Minibinder design against prostaglandin E synthase 3

The target is prostaglandin E synthase 3.

Target sequence: MQPASAKWYDRRDYVFIEFCVEDSKDVNVNFEKSKLTFSCLGGSDNFKHLNEIDLFQYIDPNDSKHKRTDRSILCCLRKGESGQSWPRLTKERAKLNWLSVDFNNWKDWEDDSDEDMSNFDRFSEDSPDSDDEKMPDLE

Starting binder sequence: PPRLYNLYEFIEYLLDQFSEREIRRVAEEVLRRHGANGYAFTAEQFDRAMIDLRRRLKRVYDRLKRAQ

In silico complex, binder last:
Amino acid sequence: MQPASAKWYDRRDYVFIEFCVEDSKDVNVNFEKSKLTFSCLGGSDNFKHLNEIDLFQYIDPNDSKHKRTDRSILCCLRKGESGQSWPRLTKERAKLNWLSVDFNNWKDWEDDSDEDMSNFDRFSEDSPDSDDEKMPDLE
Amino acid sequence: PPRLYNLYEFIEYLLDQFSEREIRRVAEEVLRRHGANGYAFTAEQFDRAMIDLRRRLKRVYDRLKRAQ
């Protein structure tokens, strides 16, 4: 058995992890304060996947959830301390070849007026789009 | 003794999504801002630098995606 490929991003209140396993079966996701354990059978050949992740900071296990689709398993972890950007998913500064940043879904949710916004390229926040995945009415 | 970190140890993961030139250019900007004396960061400095790196790379990613 081997770890499934995963990609992640964070928001103000949540961390999202997507385990990229198609047609998964027997999905088990266990949320703990500082650990996430994922296992499943993948594909038509029932290949076993196991990921054990020691998390960067605490989460609230009782307010964390997952959703399986035919393409992947998306985990939504409720941050124990909202407003804190996670520099990495994991507690250790370790190189994990199965884990990457989901740049397609990542947003600069932090409104940090202390930071000199780079002149590299203007932020794409010229329209206020505070799109938490909870879909608030306000911006 | 406190462990020191360098930014370049983690850049190789990004080559799947970015060219080496793009990564190098962004990393140099991050180094200037967070640690002008090369790549030897404390743990706390490294964490701040990695957040800044990801933020700057997101802007590059979005521009490249838009151009394609």

All structures and effects described here are computed, and none has been confirmed by experiment.

Round 1 swaps G38P, and predicted affinity is higher. Neither glycine nor proline at this binder loop position holds a contact with the target, although binder Y61 gains a hydrogen bond to target N104. Proline may help indirectly by stiffening the loop. The G38P variant becomes the parent sequence, the best design so far and the base for further swaps.

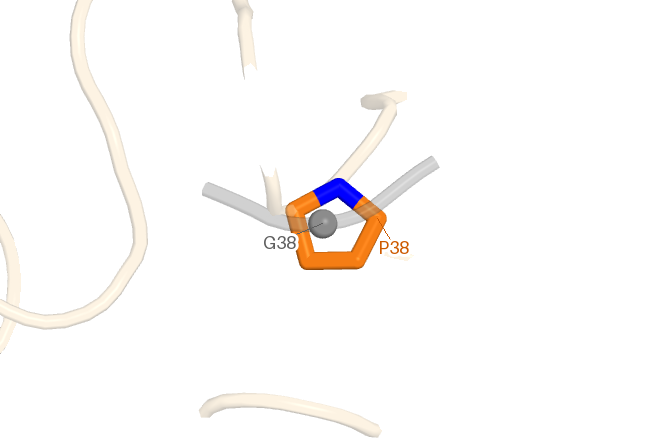
G38P has no target residue near enough to draw; close-ups show the old side chain in gray, the new one in orange and target residues in blue. These views use one predicted model apiece and draw its polar contacts as dashes; the description keeps to bonds found in a majority of the models.

In round 2, I23A gives a predicted loss. This position in binder helix 2 has no stable target contact before or after, but the salt bridge from binder D16 to target K95 disappears. A smaller side chain may alter the binder's own packing. The parent sequence keeps I23.

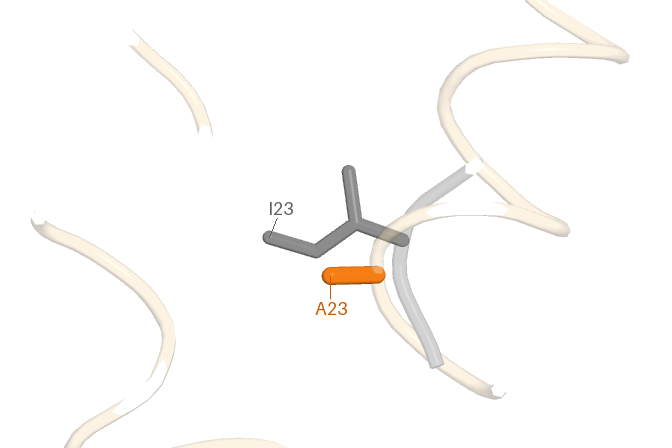
I23A, with no target residue close enough to show.

Round 3, K65T, is computed to be strongly unfavorable. K65, in binder helix 3, hydrogen bonds to target N104, whereas the shorter threonine makes no lasting contact. That bond is the only visible difference and may not account for so large an effect. The swap is dropped.

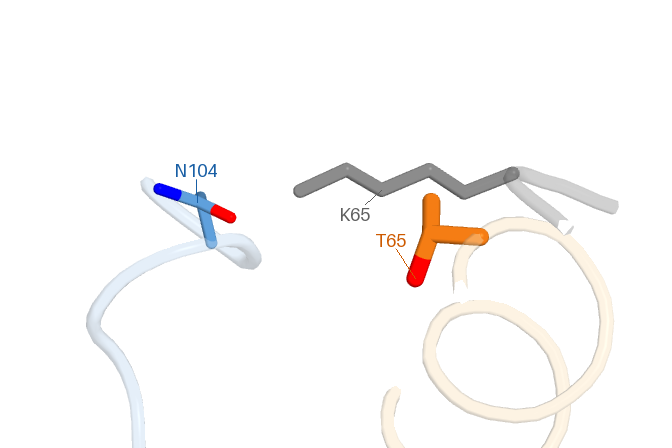
K65T beside target N104.

With I51S in round 4, predicted affinity is much lower. I51 in binder helix 3 rests against target S85 and P87. Serine only grazes P87, and the binder shifts on the target. The proline ring probably needs a larger, nonpolar partner, and I51 stays.

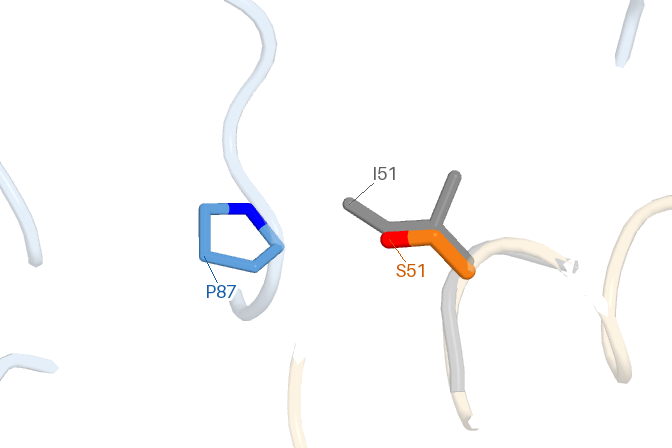
I51S and target P87, with the old binder superimposed on the new pose.

Round 5 tests Y61F, and the predicted effect is negative. The ring in binder helix 3 still lies against target F103 and N104, but without its hydroxyl it cannot hydrogen bond to N104. The binder also moves: its E12 meets target K95, its Y13 bonds to the backbone of target A94, and its R54 leaves target W106. The hydroxyl may help hold the helix in place. Y61 is retained.

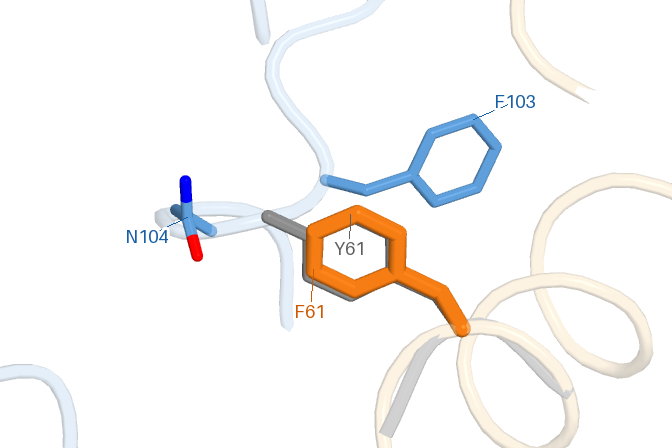
Y61F with target F103 and N104, the old binder overlaid on the new pose.

D47W, in round 6, brings a large predicted loss. D47 in binder helix 3 sits against target P87 and forms salt bridges with target R88 and R93. With tryptophan, the binder cannot be placed reliably, so the new contacts are unknown. A bulky neutral ring is presumably a poor substitute for a small acid next to these arginines. The parent sequence is unchanged.

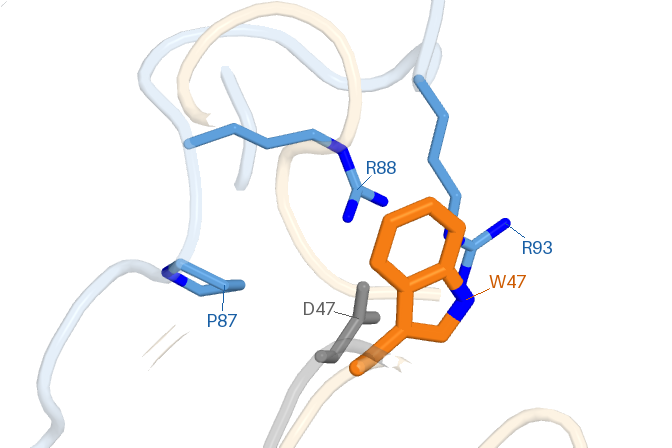
D47W laid onto the earlier design's pose, with target P87, R88 and R93.

Round 7 makes the swap Y13F, for a predicted gain. In a binder loop, Y13 lies along target R93, A94 and K95 and hydrogen bonds to the R93 backbone. Phenylalanine keeps the packing without the bond, while binder R54 loses contact with target W106. The ring appears to matter more than the hydroxyl, which may be costly to bury, though the contacts alone do not explain the gain. Y13F joins G38P in the parent sequence.

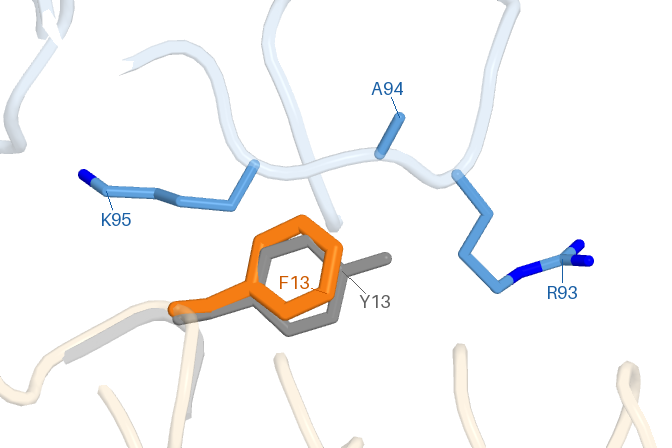
Y13F against target R93, A94 and K95.

A43Q is computed to be unfavorable in round 8. Alanine in binder helix 3 just reaches target R93, and glutamine only brushes R88 and R93. Meanwhile, binder D47 loses its salt bridge to target R93, binder R54 loses its bridge to target D10, and binder M50 comes off target P87. The longer side chain seems to disturb its neighbors for little return, and A43 remains.

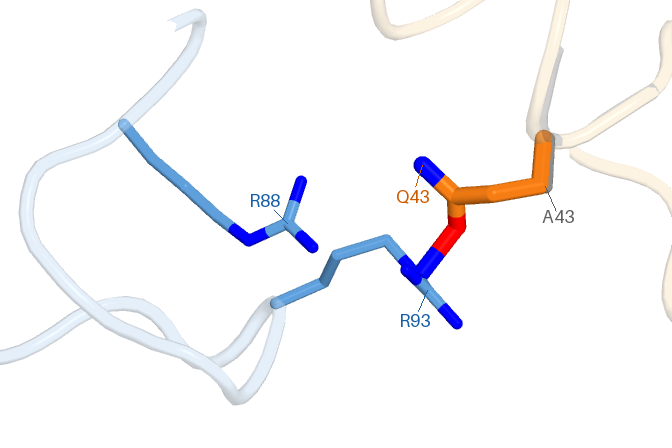
A43Q near target R88 and R93, with the old binder fitted to the new pose.

In round 9, K65E leaves predicted affinity about the same. Glutamate gives up the hydrogen bond to target N104 and forms no stable contact in its place. Threonine loses the same bond in round 3, so the bond appears dispensable and the penalty for threonine remains unexplained. The parent sequence keeps K65.

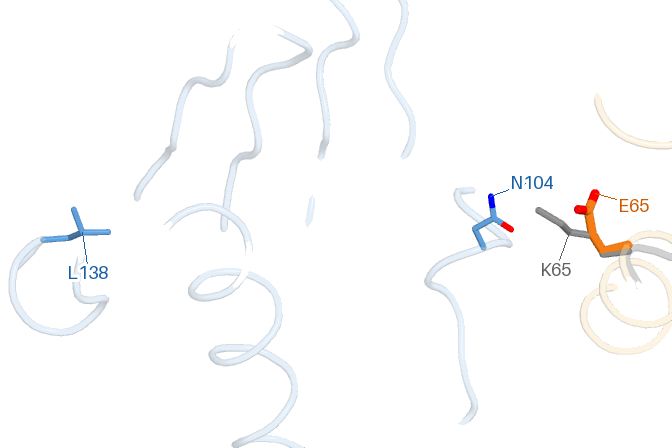
K65E with target N104 and L138.

Predicted affinity is lower with Y5M in round 10. Y5, in a loop near the binder's N terminus, both packs against target R93 and hydrogen bonds to it. Methionine preserves only the packing, which suggests that a ring with a polar tip suits this arginine better. The swap is not kept.

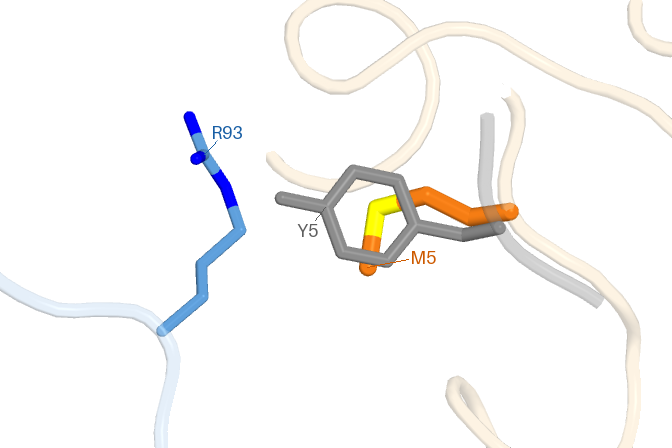
Y5M next to target R93.

Round 11 combines L14F/I23A/R54M, and the predicted effect is positive. At binder loop position 14, leucine touches target F103, while the larger phenylalanine also reaches V101. Binder position 23 still has no stable target contact. In binder helix 3, R54 has a salt bridge to target D10, hydrogen bonds to the backbone of target W86 and P87, and packing with V101 and F103. M54 trades these for packing against target P87 and W106. Binder Q17 also loses contact with target S100.

Nonpolar side chains may suit this largely hydrophobic patch better than a partly buried charge, but no single swap can take the credit. All three enter the parent sequence, including I23A, a predicted loss on its own in round 2.

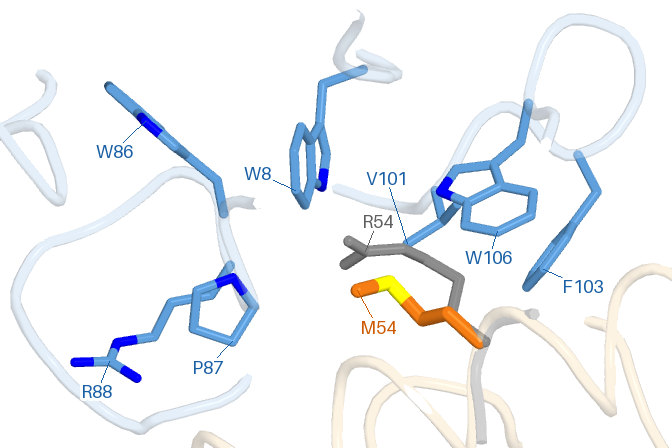
R54M among target W8, W86, P87, R88, V101, F103 and W106.

Q45E, in round 12, is computed to be neutral. Neither side chain at this position in binder helix 3 engages the target, so the added charge has no evident partner there. Q45 stays.

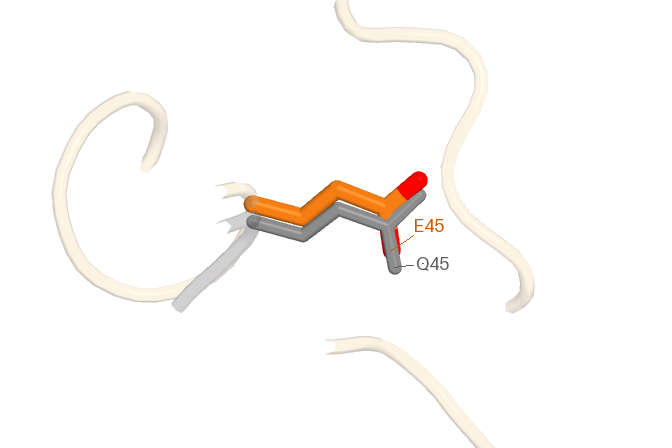
Q45E, with no target residue within drawing distance.

Round 13 introduces F13I, and predicted affinity is far lower. Binder F13 spans target R93, A94 and K95, but isoleucine reaches only K95. Binder F10 picks up contact with R93 and A94, and binder E12 replaces D16 as the salt bridge partner of target K95. Binder M50 and R55 lose their packing against target P87 and W106, respectively. A branched aliphatic side chain apparently cannot cover this loop as a flat ring does, and F13 is retained.

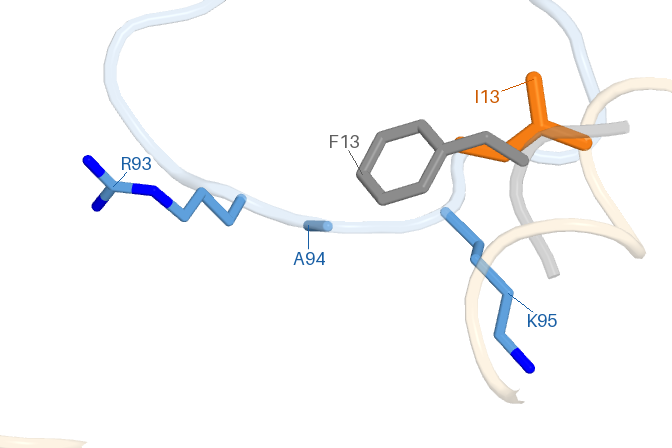
F13I alongside target R93, A94 and K95.

In round 14, R55P makes little predicted difference. R55 in binder helix 3 touches target W106 and D108 and forms a salt bridge with D108; proline keeps only the W106 contact. Binder F14 also loses target V101, and binder M54 loses target P87. The contacts do not explain this tolerance, especially as proline usually strains a helix. The swap is not carried forward.

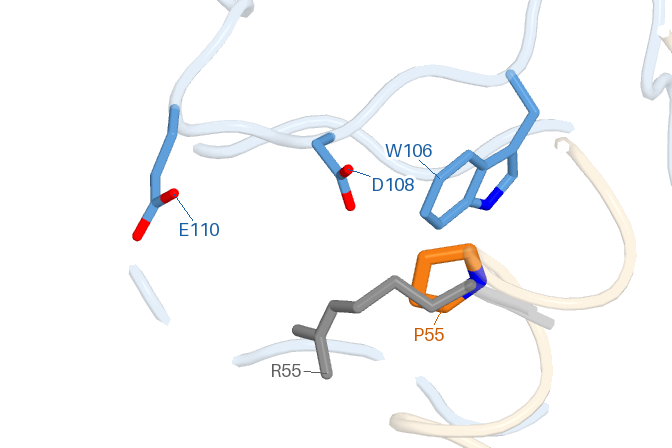
R55P with target W106, D108 and E110.

The predicted effect of Y5F in round 15 is strongly negative. In the current parent sequence, Y5 rests against target R93 without the earlier hydrogen bond. Phenylalanine fails to hold that contact, and binder F14 loses target V101. The hydroxyl may help position the ring, though the size of the effect is hard to read from these changes. Y5 stays.

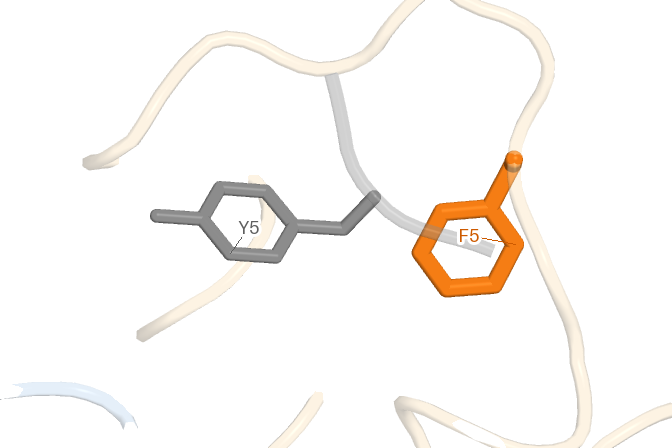
Y5F, with the old binder overlaid on the new pose and no target residue near enough to draw.

Round 16 tries Y5D, a predicted loss. Although aspartate could in principle pair with target R93, it makes no stable contact, and binder D47 loses its own salt bridge to that arginine. The acid may be too short to reach. Tyrosine remains in the parent sequence, with higher predicted affinity than any replacement tried here.

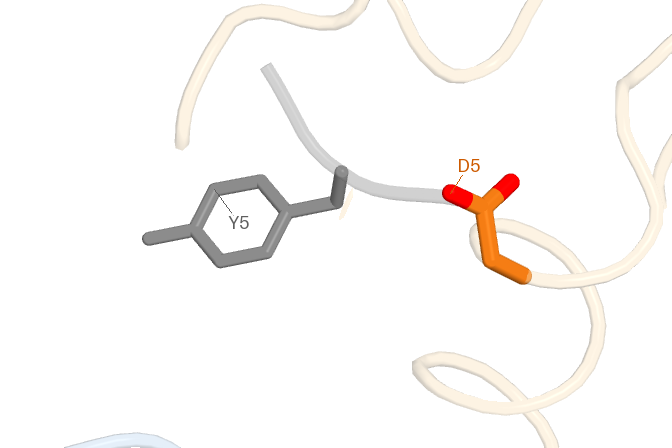
Y5D, with the old binder superimposed on the new pose and no target residue in range.

Round 17, F13Y/Q17W/F46E, is computed to be very unfavorable. Binder Y13 regains its hydrogen bond to the target R93 backbone but packs only against K95. In the same binder loop, W17 repeats what glutamine does, bonding to the backbone of target V101 and touching F103. E46 in binder helix 3 keeps phenylalanine's contact with target R93 and adds a salt bridge. Elsewhere, binder Y5 leaves target R93 and binder F14 leaves target V101. The new polar bonds seem not to make up for reduced aromatic packing around R93, but the swaps cannot be judged separately. None is kept.

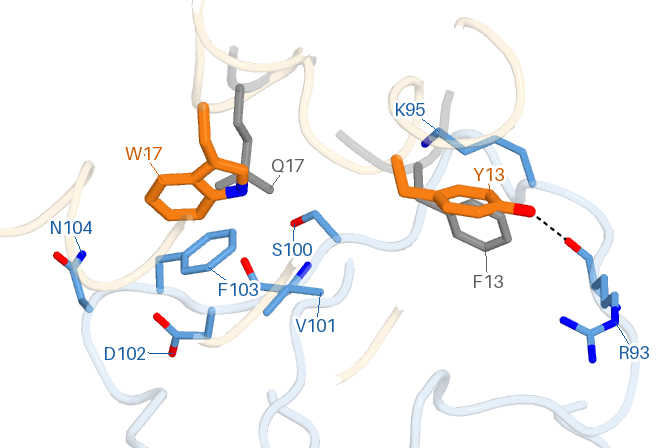
F13Y and Q17W with target R93, K95 and S100 through N104.

In round 18, F13V/F14Y/D47H produces a large predicted loss. Binder V13 gives up target R93, A94 and K95 and only skims P87 and R88, while binder Y14 still contacts target V101 and F103. Binder H47 lies against target W109, having lost aspartate's contact with P87 and its salt bridges to R88 and R93. The whole binder repositions: its Y5 and F46 leave target R93, its E12 moves from target K95 to a salt bridge with R93, and its F10 and D16 pack against target P87 and K95, respectively. The result agrees with the earlier predicted losses at positions 13 and 47, though it isolates none of the swaps. The parent sequence stands.

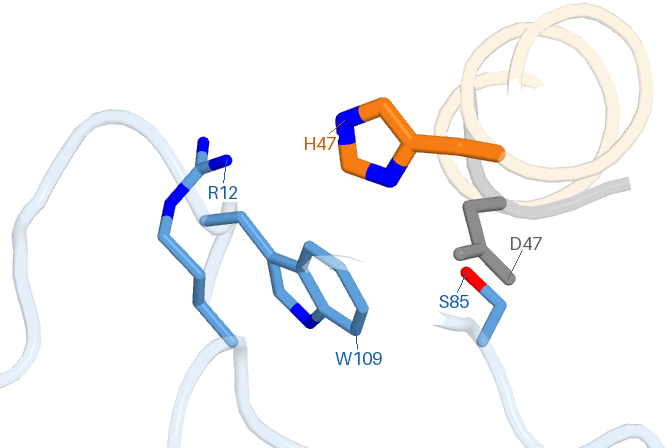
D47H with target R12, S85 and W109, the old binder laid over the new pose.

The best design overall comes from round 11 and carries Y13F/L14F/I23A/G38P/R54M. Its predicted affinity is much higher than that of the starting binder, and its interface is modelled with confidence.

Final binder sequence: PPRLYNLYEFIEFFLDQFSEREARRVAEEVLRRHGANPYAFTAEQFDRAMIDLMRRLKRVYDRLKRAQ

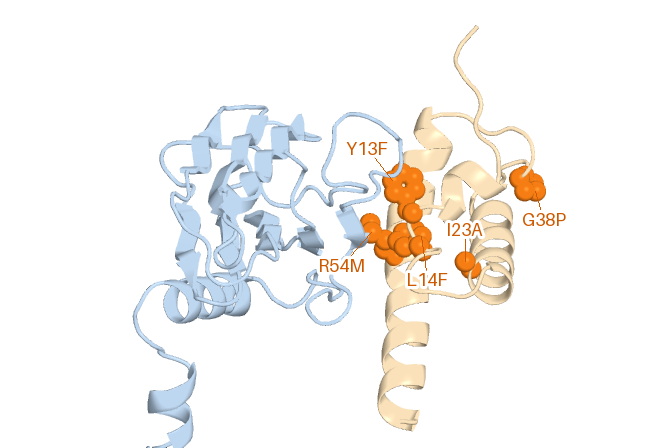
The final complex, with the target in pale blue, the binder in pale orange and side chains that differ from the start as orange spheres.

On the target's basic loop, the predictions favor aromatic packing together with a well-placed acid. That means binder phenylalanine at 13 across target R93, A94 and K95, binder tyrosine at 5 against R93, and binder aspartate at 47 bridging R88 and R93. The best design also keeps F46 and a small A43 beside target R93. On the hydrophobic patch, the predictions favor binder isoleucine at 51 against target S85 and P87, and binder tyrosine at 61 against target F103 and N104. Binder F14 and M54 cover target V101, F103, P87 and W106, although their predicted benefit is seen only together and with I23A. Away from the interface, proline is favored at binder position 38.

The predictions argue against removing the binder's ring at 13, replacing Y5 or D47, putting a small polar residue at 51, lengthening 43 or dropping the hydroxyl at 61. Binder positions 45 and 55 tolerate the swaps tried, and 65 accepts glutamate but not threonine. An added hydrogen bond or salt bridge is, by itself, a poor guide to predicted affinity on this target.